Designing a minibinder for a DUF2089 protein

The target is a DUF2089 domain-containing protein from Lactobacillales, possibly a single domain of it.

Target sequence: MDWFVNLEREDQEFVKQLVIASGSLKQLAKIYQVSYPTVRMRLNTIIQKINFIEDNGANTFETKVMKLVIDEKLSLEVAKQIITDFREEQHE

Starting binder: SNPVYQYYLKTKFSNFVWKKAKKNGGMPVSDIFKMGVEELFKDQFSASFSKQEALDGILSVLKKVVSDEELYKELNSYAEEYKKKL

The two are predicted to dock like this:
């Protein structure tokens, strides 16, 4: 299940808690002690992440590089240079 | 704009907002969002891409994640005024 393993660990936990709560965002708002609009915003963000992973492939080089940036293991500036250089080499 | 870079922007912004919301459970979502915009423009983005591209990415997130029409209008207005400072 490529989309799930490519979600960040905190997002995986959110999905699990949503299932345990039987889809109740009101229950999630209580569990996380945040407002209902905040929980809804997080759910919609996770949906957008899943759609991105499925549309762009979880295992593409560019996606893996940007995951390192999200994890703060690589700066965005360096990541852009790596991706640019990768694209140029593929056209040689 | 590159979809991979937009994905990064949306993820960093949303992660910051989520982390702040959990630490500040009574804080209105509009205030947490404004903190997220300020964080976005600190060191992480200053050298690497257009601030306008960053704000456009955030506005795209708002369009898809905020269902309360009055809240959306408030946040969108804040973001548009912030673009004028760029």
């Amino acid at each position: 299940m490529d989309w799930f393993v490519n979600l960040e660990r905190e997002d995986q936990e959110f999905v699990k808690q949503l299932v345990i709560a039987s889809g109740s965002l009101k229950q999630l708002a209580k569990i996380y002690q945040v407002s209902y609009p905040t929980v809804r915003m997080r759910l919609n963000t996770i949906i957008q992440k899943i759609n991105f992973i499925e549309d762009n492939g979880a295992n593409t080089f560019e996606t893996k590089v940007m995951k390192l940036v999200i994890d703060e293991k690589l700066s965005l500036e360096v990541a852009k240079q790596i991706i640019t250089d990768f694209r140029e080499e593929q056209h040689e | 704009s590159n979809p991979v870079y937009q994905y990064y922007l949306k993820t960093k912004f949303s992660n910051f907002v989520w982390k702040k919301a959990k630490k500040n459970g009574g804080m209105p979502v509009s205030d947490i969002f404004k903190m997220g915009v300020e964080e976005l423009f600190k060191d992480q983005f200053s050298a690497s891409f257009s601030k306008q591209e960053a704000l456009d990415g955030i506005l795209s997130v708002l369009k898809k994640v905020v269902s309360d029409e009055e809240l959306y209008k408030e946040l969108n207005s804040y973001a548009e005024e912030y673009k004028k400072k760029l």

All structures and binding effects here are computed predictions, and however reasonable they look, none has been measured.

Candidate 1. The starting binder receives A to D at position 21 and K to R at position 22. A21 rests against target V34, and K22 forms a salt bridge with target E10. What happens to binding?

Prediction: affinity increases, making this the current lead. The salt bridge is lost and R22 lies against V34, while D21 hydrogen-bonds to target S35 and T38. A carboxylate suits these hydroxyl groups and probably helps, though the mutations are not tested separately.

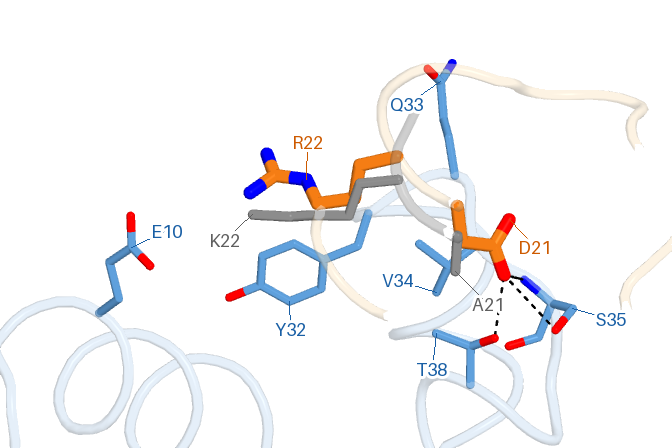
A to D at position 21 and K to R at position 22 near target E10, V34, S35 and T38, with old side chains gray, new ones orange and target residues blue. In every panel, a dashed line is a polar contact in that particular model; the discussion ignores those that don't recur across predictions.

Candidate 2. Next come V to R at position 4, Y to D at position 5 and W to Y at position 18. V4 touches target M66, Y5 touches L76, and W18 contacts a patch including F14, Y32 and V34. How does this combination fare?

Prediction: it binds far more weakly than the current lead, with no reliable placement on the target. Putting charges against nonpolar residues is a plausible cause, but Y18 may contribute.

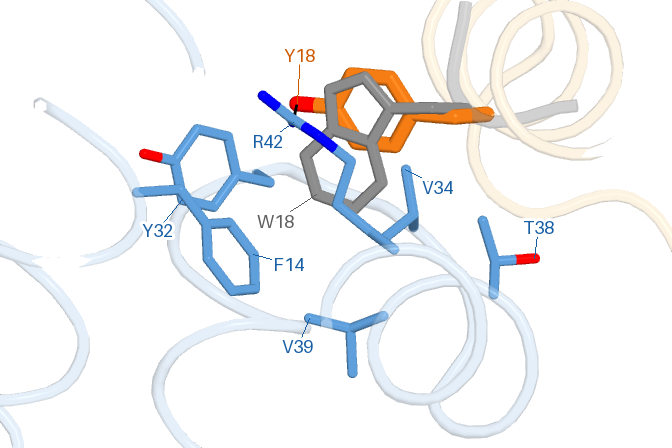
W to Y at position 18, with target F14, Y32, V34 and R42.

Candidate 3. Binder F13 lies against target M41. What does F to W at position 13 do?

Prediction: affinity falls steeply, and the complex cannot be modelled with confidence. The larger ring may not fit here, so F13 stays.

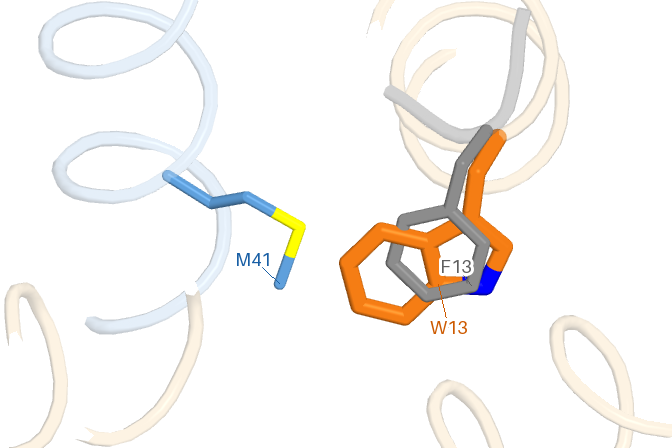
F to W at position 13, with target M41.

Candidate 4. Binder K12 pairs with target E72, while S14 touches M41 and hydrogen-bonds to T45. What follows from K to W at position 12 and S to Q at position 14?

Prediction: this candidate binds more weakly and is set aside. W12 finds no lasting partner, and Q14 keeps the bond to T45 but leaves M41. Losing the charge pair or lengthening residue 14 could each be responsible.

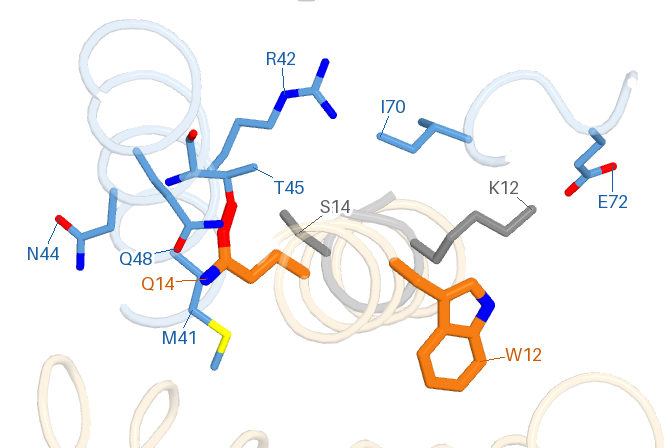
K to W at position 12 and S to Q at position 14, with target M41, T45 and E72.

Candidate 5. Binder F45 sits against target L76. Does F to H at position 45 matter?

Prediction: affinity is essentially unchanged, and the current lead stays. H45 leaves L76 and only grazes target E72, suggesting that the original contact contributes little.

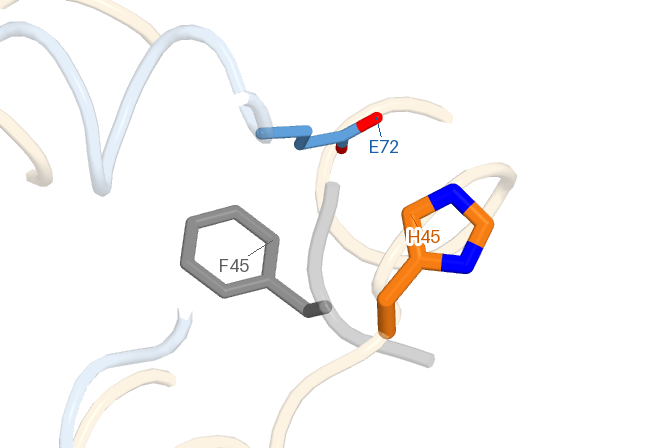
F to H at position 45 near target E72, with the old binder overlaid on the new pose.

Candidate 6. This candidate combines W to M at position 18, V to I at position 37 and K to D at position 64. W18 covers its patch around target Y32, V37 has no lasting target contact, and K64 makes a backbone hydrogen bond with target R40. Which way does affinity move?

Prediction: it increases, and all three mutations enter the current lead. M18 covers less surface but keeps target Y32, T38 and R42. I37 remains off the interface, and D64 retains the backbone bond. Flexible methionine may fit more easily, or the acid may suit nearby R40.

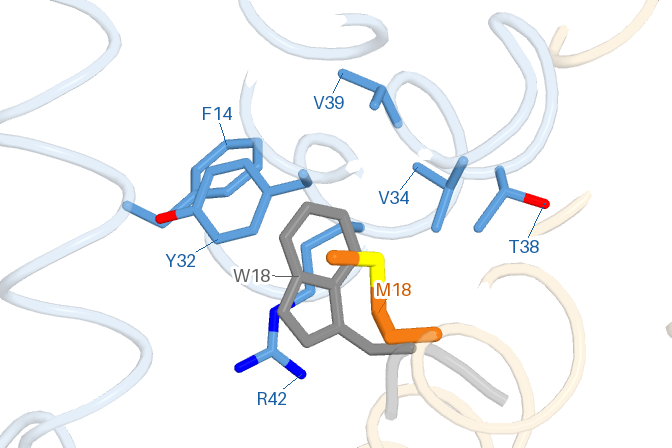
W to M at position 18, with target F14, Y32, V34, T38 and R42.

Candidate 7. Binder V29 touches target P37, and L62 touches M41. What comes of V to M at position 29 with L to R at position 62?

Prediction: binding is much weaker, so neither is kept. M29 only skims target S35 and T38, R62 makes no lasting contact, and hydrogen bonds to target N44 and Q48 disappear. Replacing nonpolar L62 with a charge may unsettle the binder's third helix.

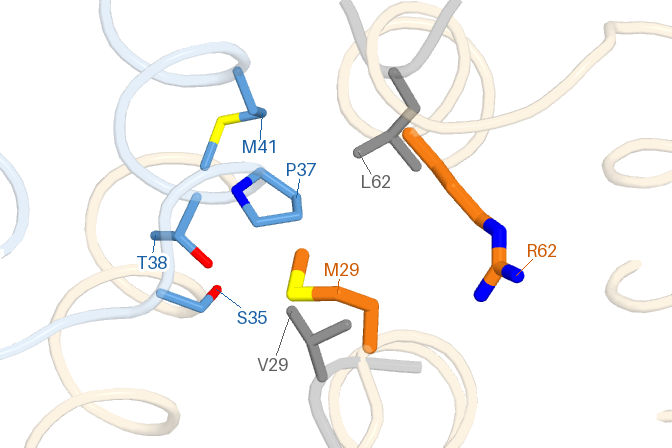
V to M at position 29 and L to R at position 62, with target S35, P37, T38 and M41.

Candidate 8. Binder S46 has no consistent contact with the target. What is the effect of S to T at position 46?

Prediction: affinity increases greatly, giving a new current lead. T46 merely brushes target E77, which cannot explain the gain. Elsewhere, binder N2, Y5 and F33 gain contacts with target E62, I83 and T38, respectively, while some hydrogen bonds to N44 and Q48 go. The added methyl group may shift how the binder sits.

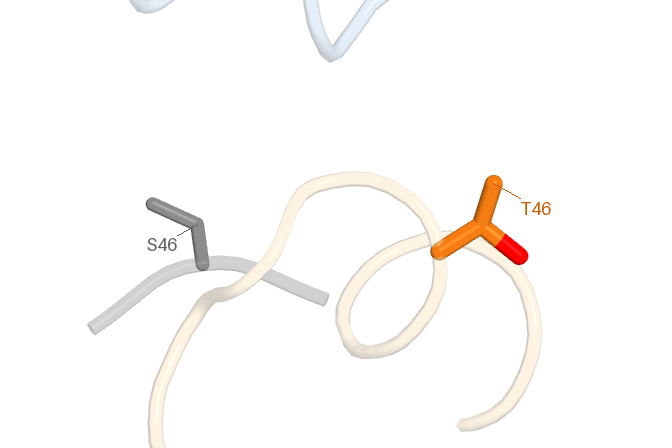
S to T at position 46, with the old binder overlaid on the new pose and no target residue near enough to draw.

Candidate 9. Binder V4 contacts target E62 and M66, while T11 hydrogen-bonds to K49 and touches I70. How do V to A at position 4 and T to Y at position 11 compare?

Prediction: affinity decreases sharply, and both are discarded. A4 keeps only M66, while Y11 touches target E8, K49 and I70 without the hydrogen bond. Reduced packing at position 4 and a lost polar bond are both possible causes.

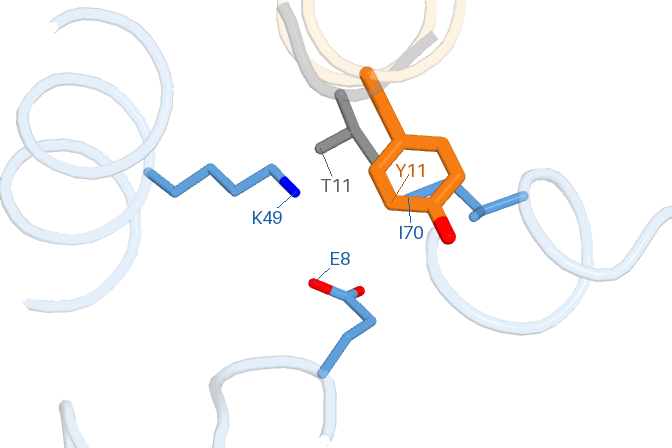
T to Y at position 11, with target E8, K49 and I70.

Candidate 10. The mutations are A to S at position 47, F to I at position 49 and V to I at position 65. A47 and F49 lie against target L76 and K80, and V65 against M41 and T45. What is the net effect?

Prediction: weaker binding leaves the current lead in place. I65 adds packing against target N44, but S47 and I49 scarcely reach the target, and A47's backbone bond to K80 is gone. Loosening this edge probably costs affinity.

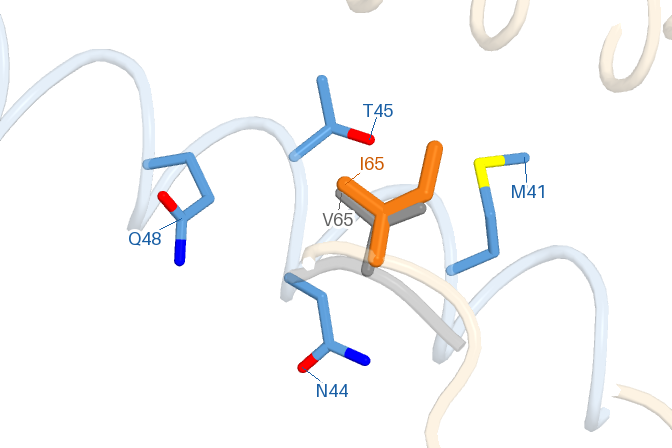
V to I at position 65, with target M41, N44, T45 and Q48.

Candidate 11. Binder Y8 nestles among target M66, V69, I70 and L76. How does Y to F at position 8 affect binding?

Prediction: this candidate binds far more weakly, so Y8 stays. F8 leaves V69 and L76 for target T63 and K67, and neighboring binder residues lose contacts. The smaller, wholly nonpolar ring appears to settle differently, though no lost hydrogen bond from Y8 explains why.

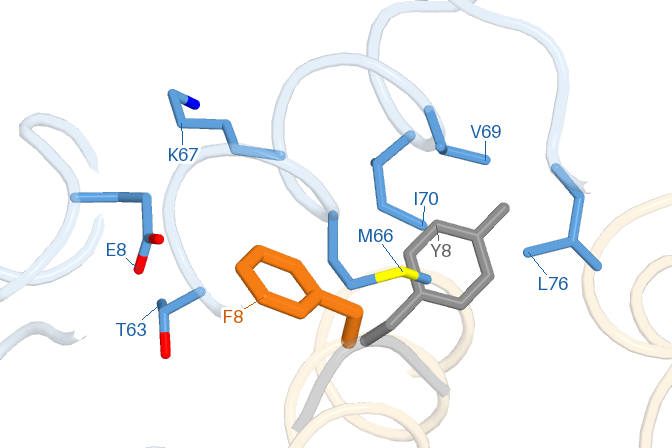
Y to F at position 8, with target T63, M66, K67, V69, I70 and L76.

Candidate 12. Here N to A at position 15 joins D to E at position 21 and V to I at position 65. N15 hydrogen-bonds to target R42, D21 bonds to S35 and T38, and V65 touches M41 and T45. What results?

Prediction: affinity decreases, and the current lead stands. E21 and I65 preserve their contacts, but A15 loses R42. That missing bond may matter, as may the longer E21, since binder V17 and M18 lose touch with target T38.

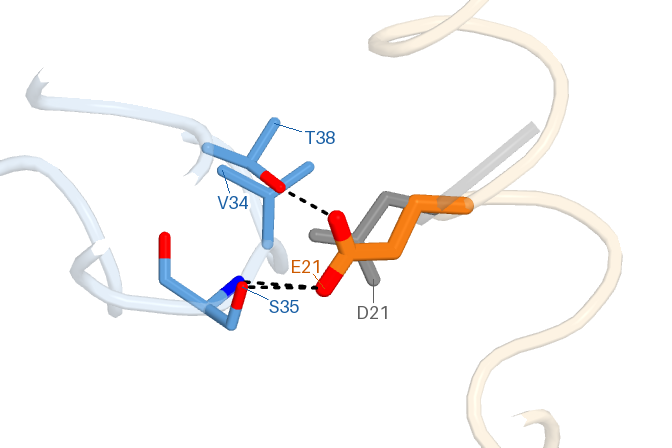
D to E at position 21, with target V34, S35 and T38.

Candidate 13. Consider Y to I at position 5, N to D at position 15 and R to I at position 22. Y5 contacts target M66, K80 and I83, N15 bonds to R42, and R22 grazes Y32 through V34. Tighter, weaker or the same?

Prediction: binding is weaker, and nothing carries forward. D15 gains a salt bridge with R42 and I22 rests on V34, but I5 has no lasting contact. Losing the tyrosine's reach probably outweighs those gains.

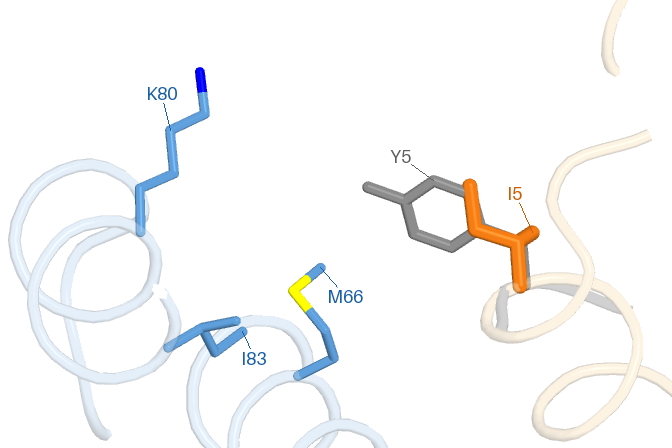
Y to I at position 5, with target M66, K80 and I83.

Candidate 14. Binder S14 touches target M41 and T45 and now hydrogen-bonds to R42. What about S to W at position 14?

Prediction: a large decrease in affinity rules this mutation out. W14 lies against the same residues, but both it and binder N15 lose their hydrogen bonds to R42. Together with the earlier glutamine, this suggests a site suited to a small polar side chain.

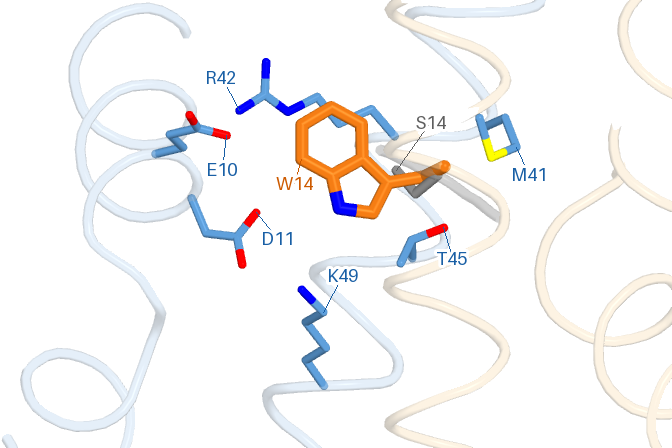
S to W at position 14, with target M41, R42 and T45.

Candidate 15. This one has N to D at position 2, F to Y at position 33 and D to E at position 64. N2 hydrogen-bonds to target E62 and R87, F33 touches T38 and M41, and D64 touches Q48. How does it compare?

Prediction: affinity holds about level, so the current lead is retained. D2 forms a salt bridge with R87 but loses E62, Y33 hydrogen-bonds to T38 and the target's P37 backbone, and E64 keeps Q48. Gains and losses may cancel.

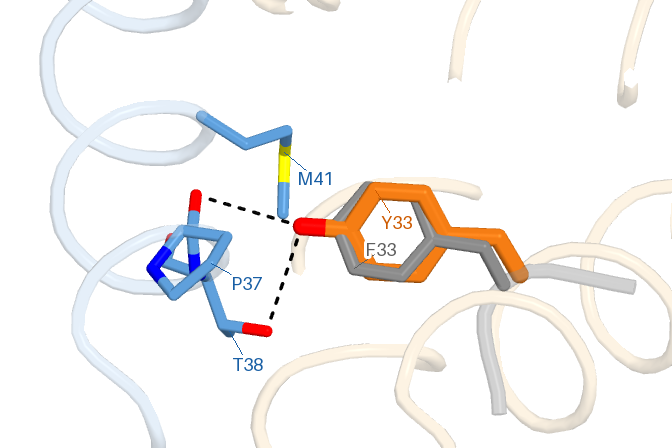
F to Y at position 33, with target P37, T38 and M41.

Candidate 16. Binder Y5 spans target M66, K80 and I83, and V29 meets P37. What happens with Y to V at position 5 and V to F at position 29?

Prediction: the pair binds much more weakly and is dropped. V5 hardly reaches K80. F29 spreads onto target T38 and M41, while binder S14 and V17 lose M41. One side chain may be too short and the other too bulky.

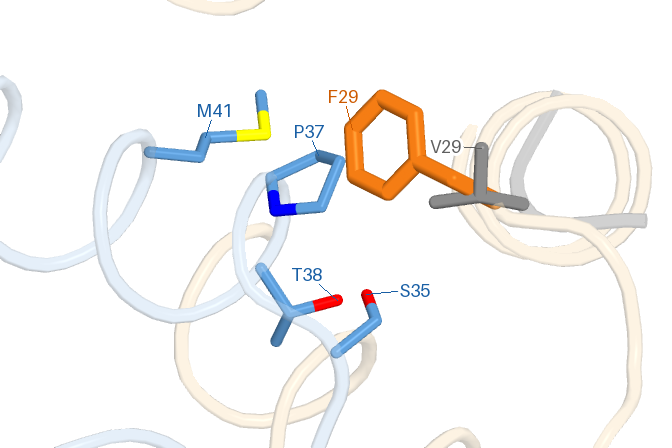
V to F at position 29, with target P37, T38 and M41.

Candidate 17. Take Y to W at position 7, D to E at position 21 and F to L at position 33. Y7 hydrogen-bonds to target E8 and touches K49, F52 and I70. D21 bonds to S35 and T38, and F33 touches T38 and M41. Where does affinity go?

Prediction: it decreases, leaving the current lead unchanged. W7 reaches target I53 but loses E8, L33 loses T38, and E21 keeps its bonds. Any could contribute, including the extra length at position 21.

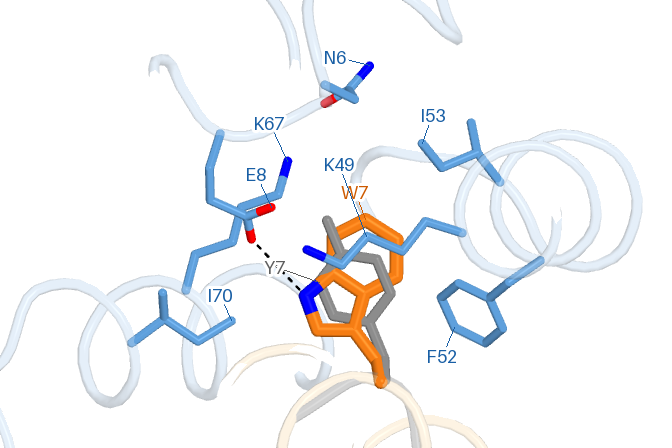
Y to W at position 7, with target E8, K49, F52, I53 and I70.

Candidate 18. The mutations are Y to W at position 8, T to K at position 46 and L to M at position 71. Y8 occupies the patch around target M66, while T46 and L71 just brush E77 and P37, respectively. What do they do together?

Prediction: binding stays about as tight, and the current lead remains. K46 still skims E77, and M71 settles against P37. Unlike phenylalanine, W8 keeps target V69 and L76, so a large ring with a polar group may suit this site.

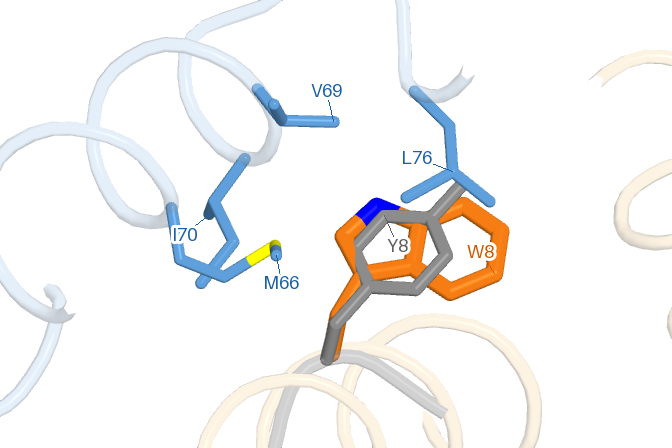
Y to W at position 8, with target M66, V69, I70 and L76.

Candidate 19. Binder V17 touches target T38 and M41, V29 touches P37, and D64 touches Q48. What follows from V to P at position 17, V to F at position 29 and D to P at position 64?

Prediction: affinity decreases drastically, and no dependable bound arrangement emerges. Both prolines fall in helices, which they probably disrupt, and F29 may add crowding.

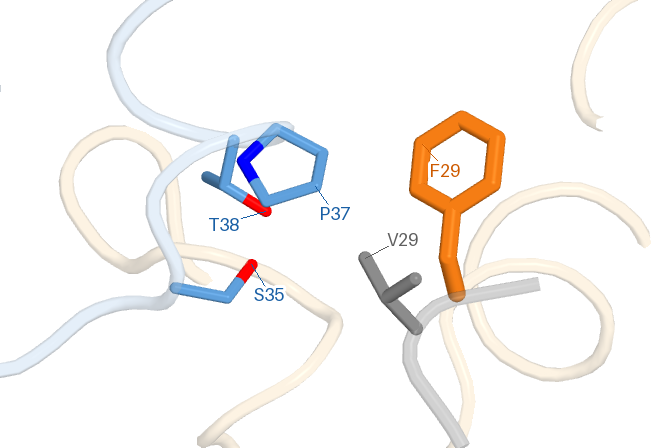
V to F at position 29 near target S35, P37 and T38, with the variant overlaid on the earlier design's pose.

Candidate 8 is the best design overall, with a confidently modelled interface, and is predicted to bind far more tightly than the start. It carries M18, D21, R22, I37, T46 and D64.

Final binder: SNPVYQYYLKTKFSNFVMKKDRKNGGMPVSDIFKMGIEELFKDQFTASFSKQEALDGILSVLKDVVSDEELYKELNSYAEEYKKKL

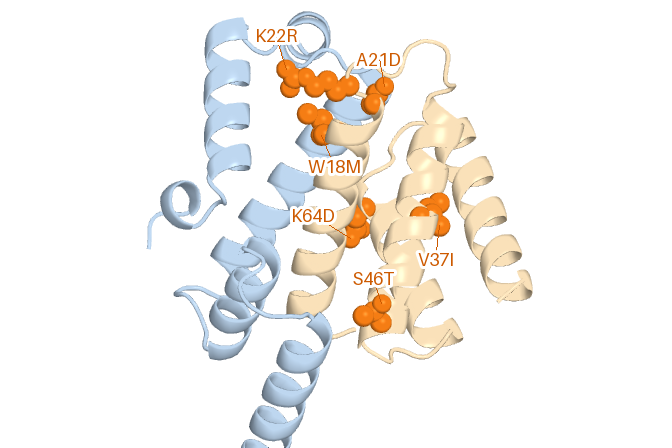
The final complex, with the target pale blue, the binder pale orange and side chains that differ from the start as orange spheres.

The predictions favor a binder whose first helix carries most of the interface. Near its start, V4 and the aromatic Y5, Y7 and Y8 cover target F52, M66, V69, I70, L76 and I83. Further along, small polar T11, S14 and N15 hydrogen-bond to target K49 and R42, F13 meets M41, flexible M18 lies against Y32 and V34, and the short acid D21 bonds to S35 and T38. Binder V29, F33, A47, F49 and V65 add nonpolar contacts, and T46 is favored for reasons that remain unclear.

The clearest things to avoid, each predicted to weaken binding alone, are phenylalanine at binder position 8 and tryptophan at 13 or 14. Evidence from combined mutations also argues against shrinking Y5, enlarging V29, charging V4 or L62, and placing prolines in helices.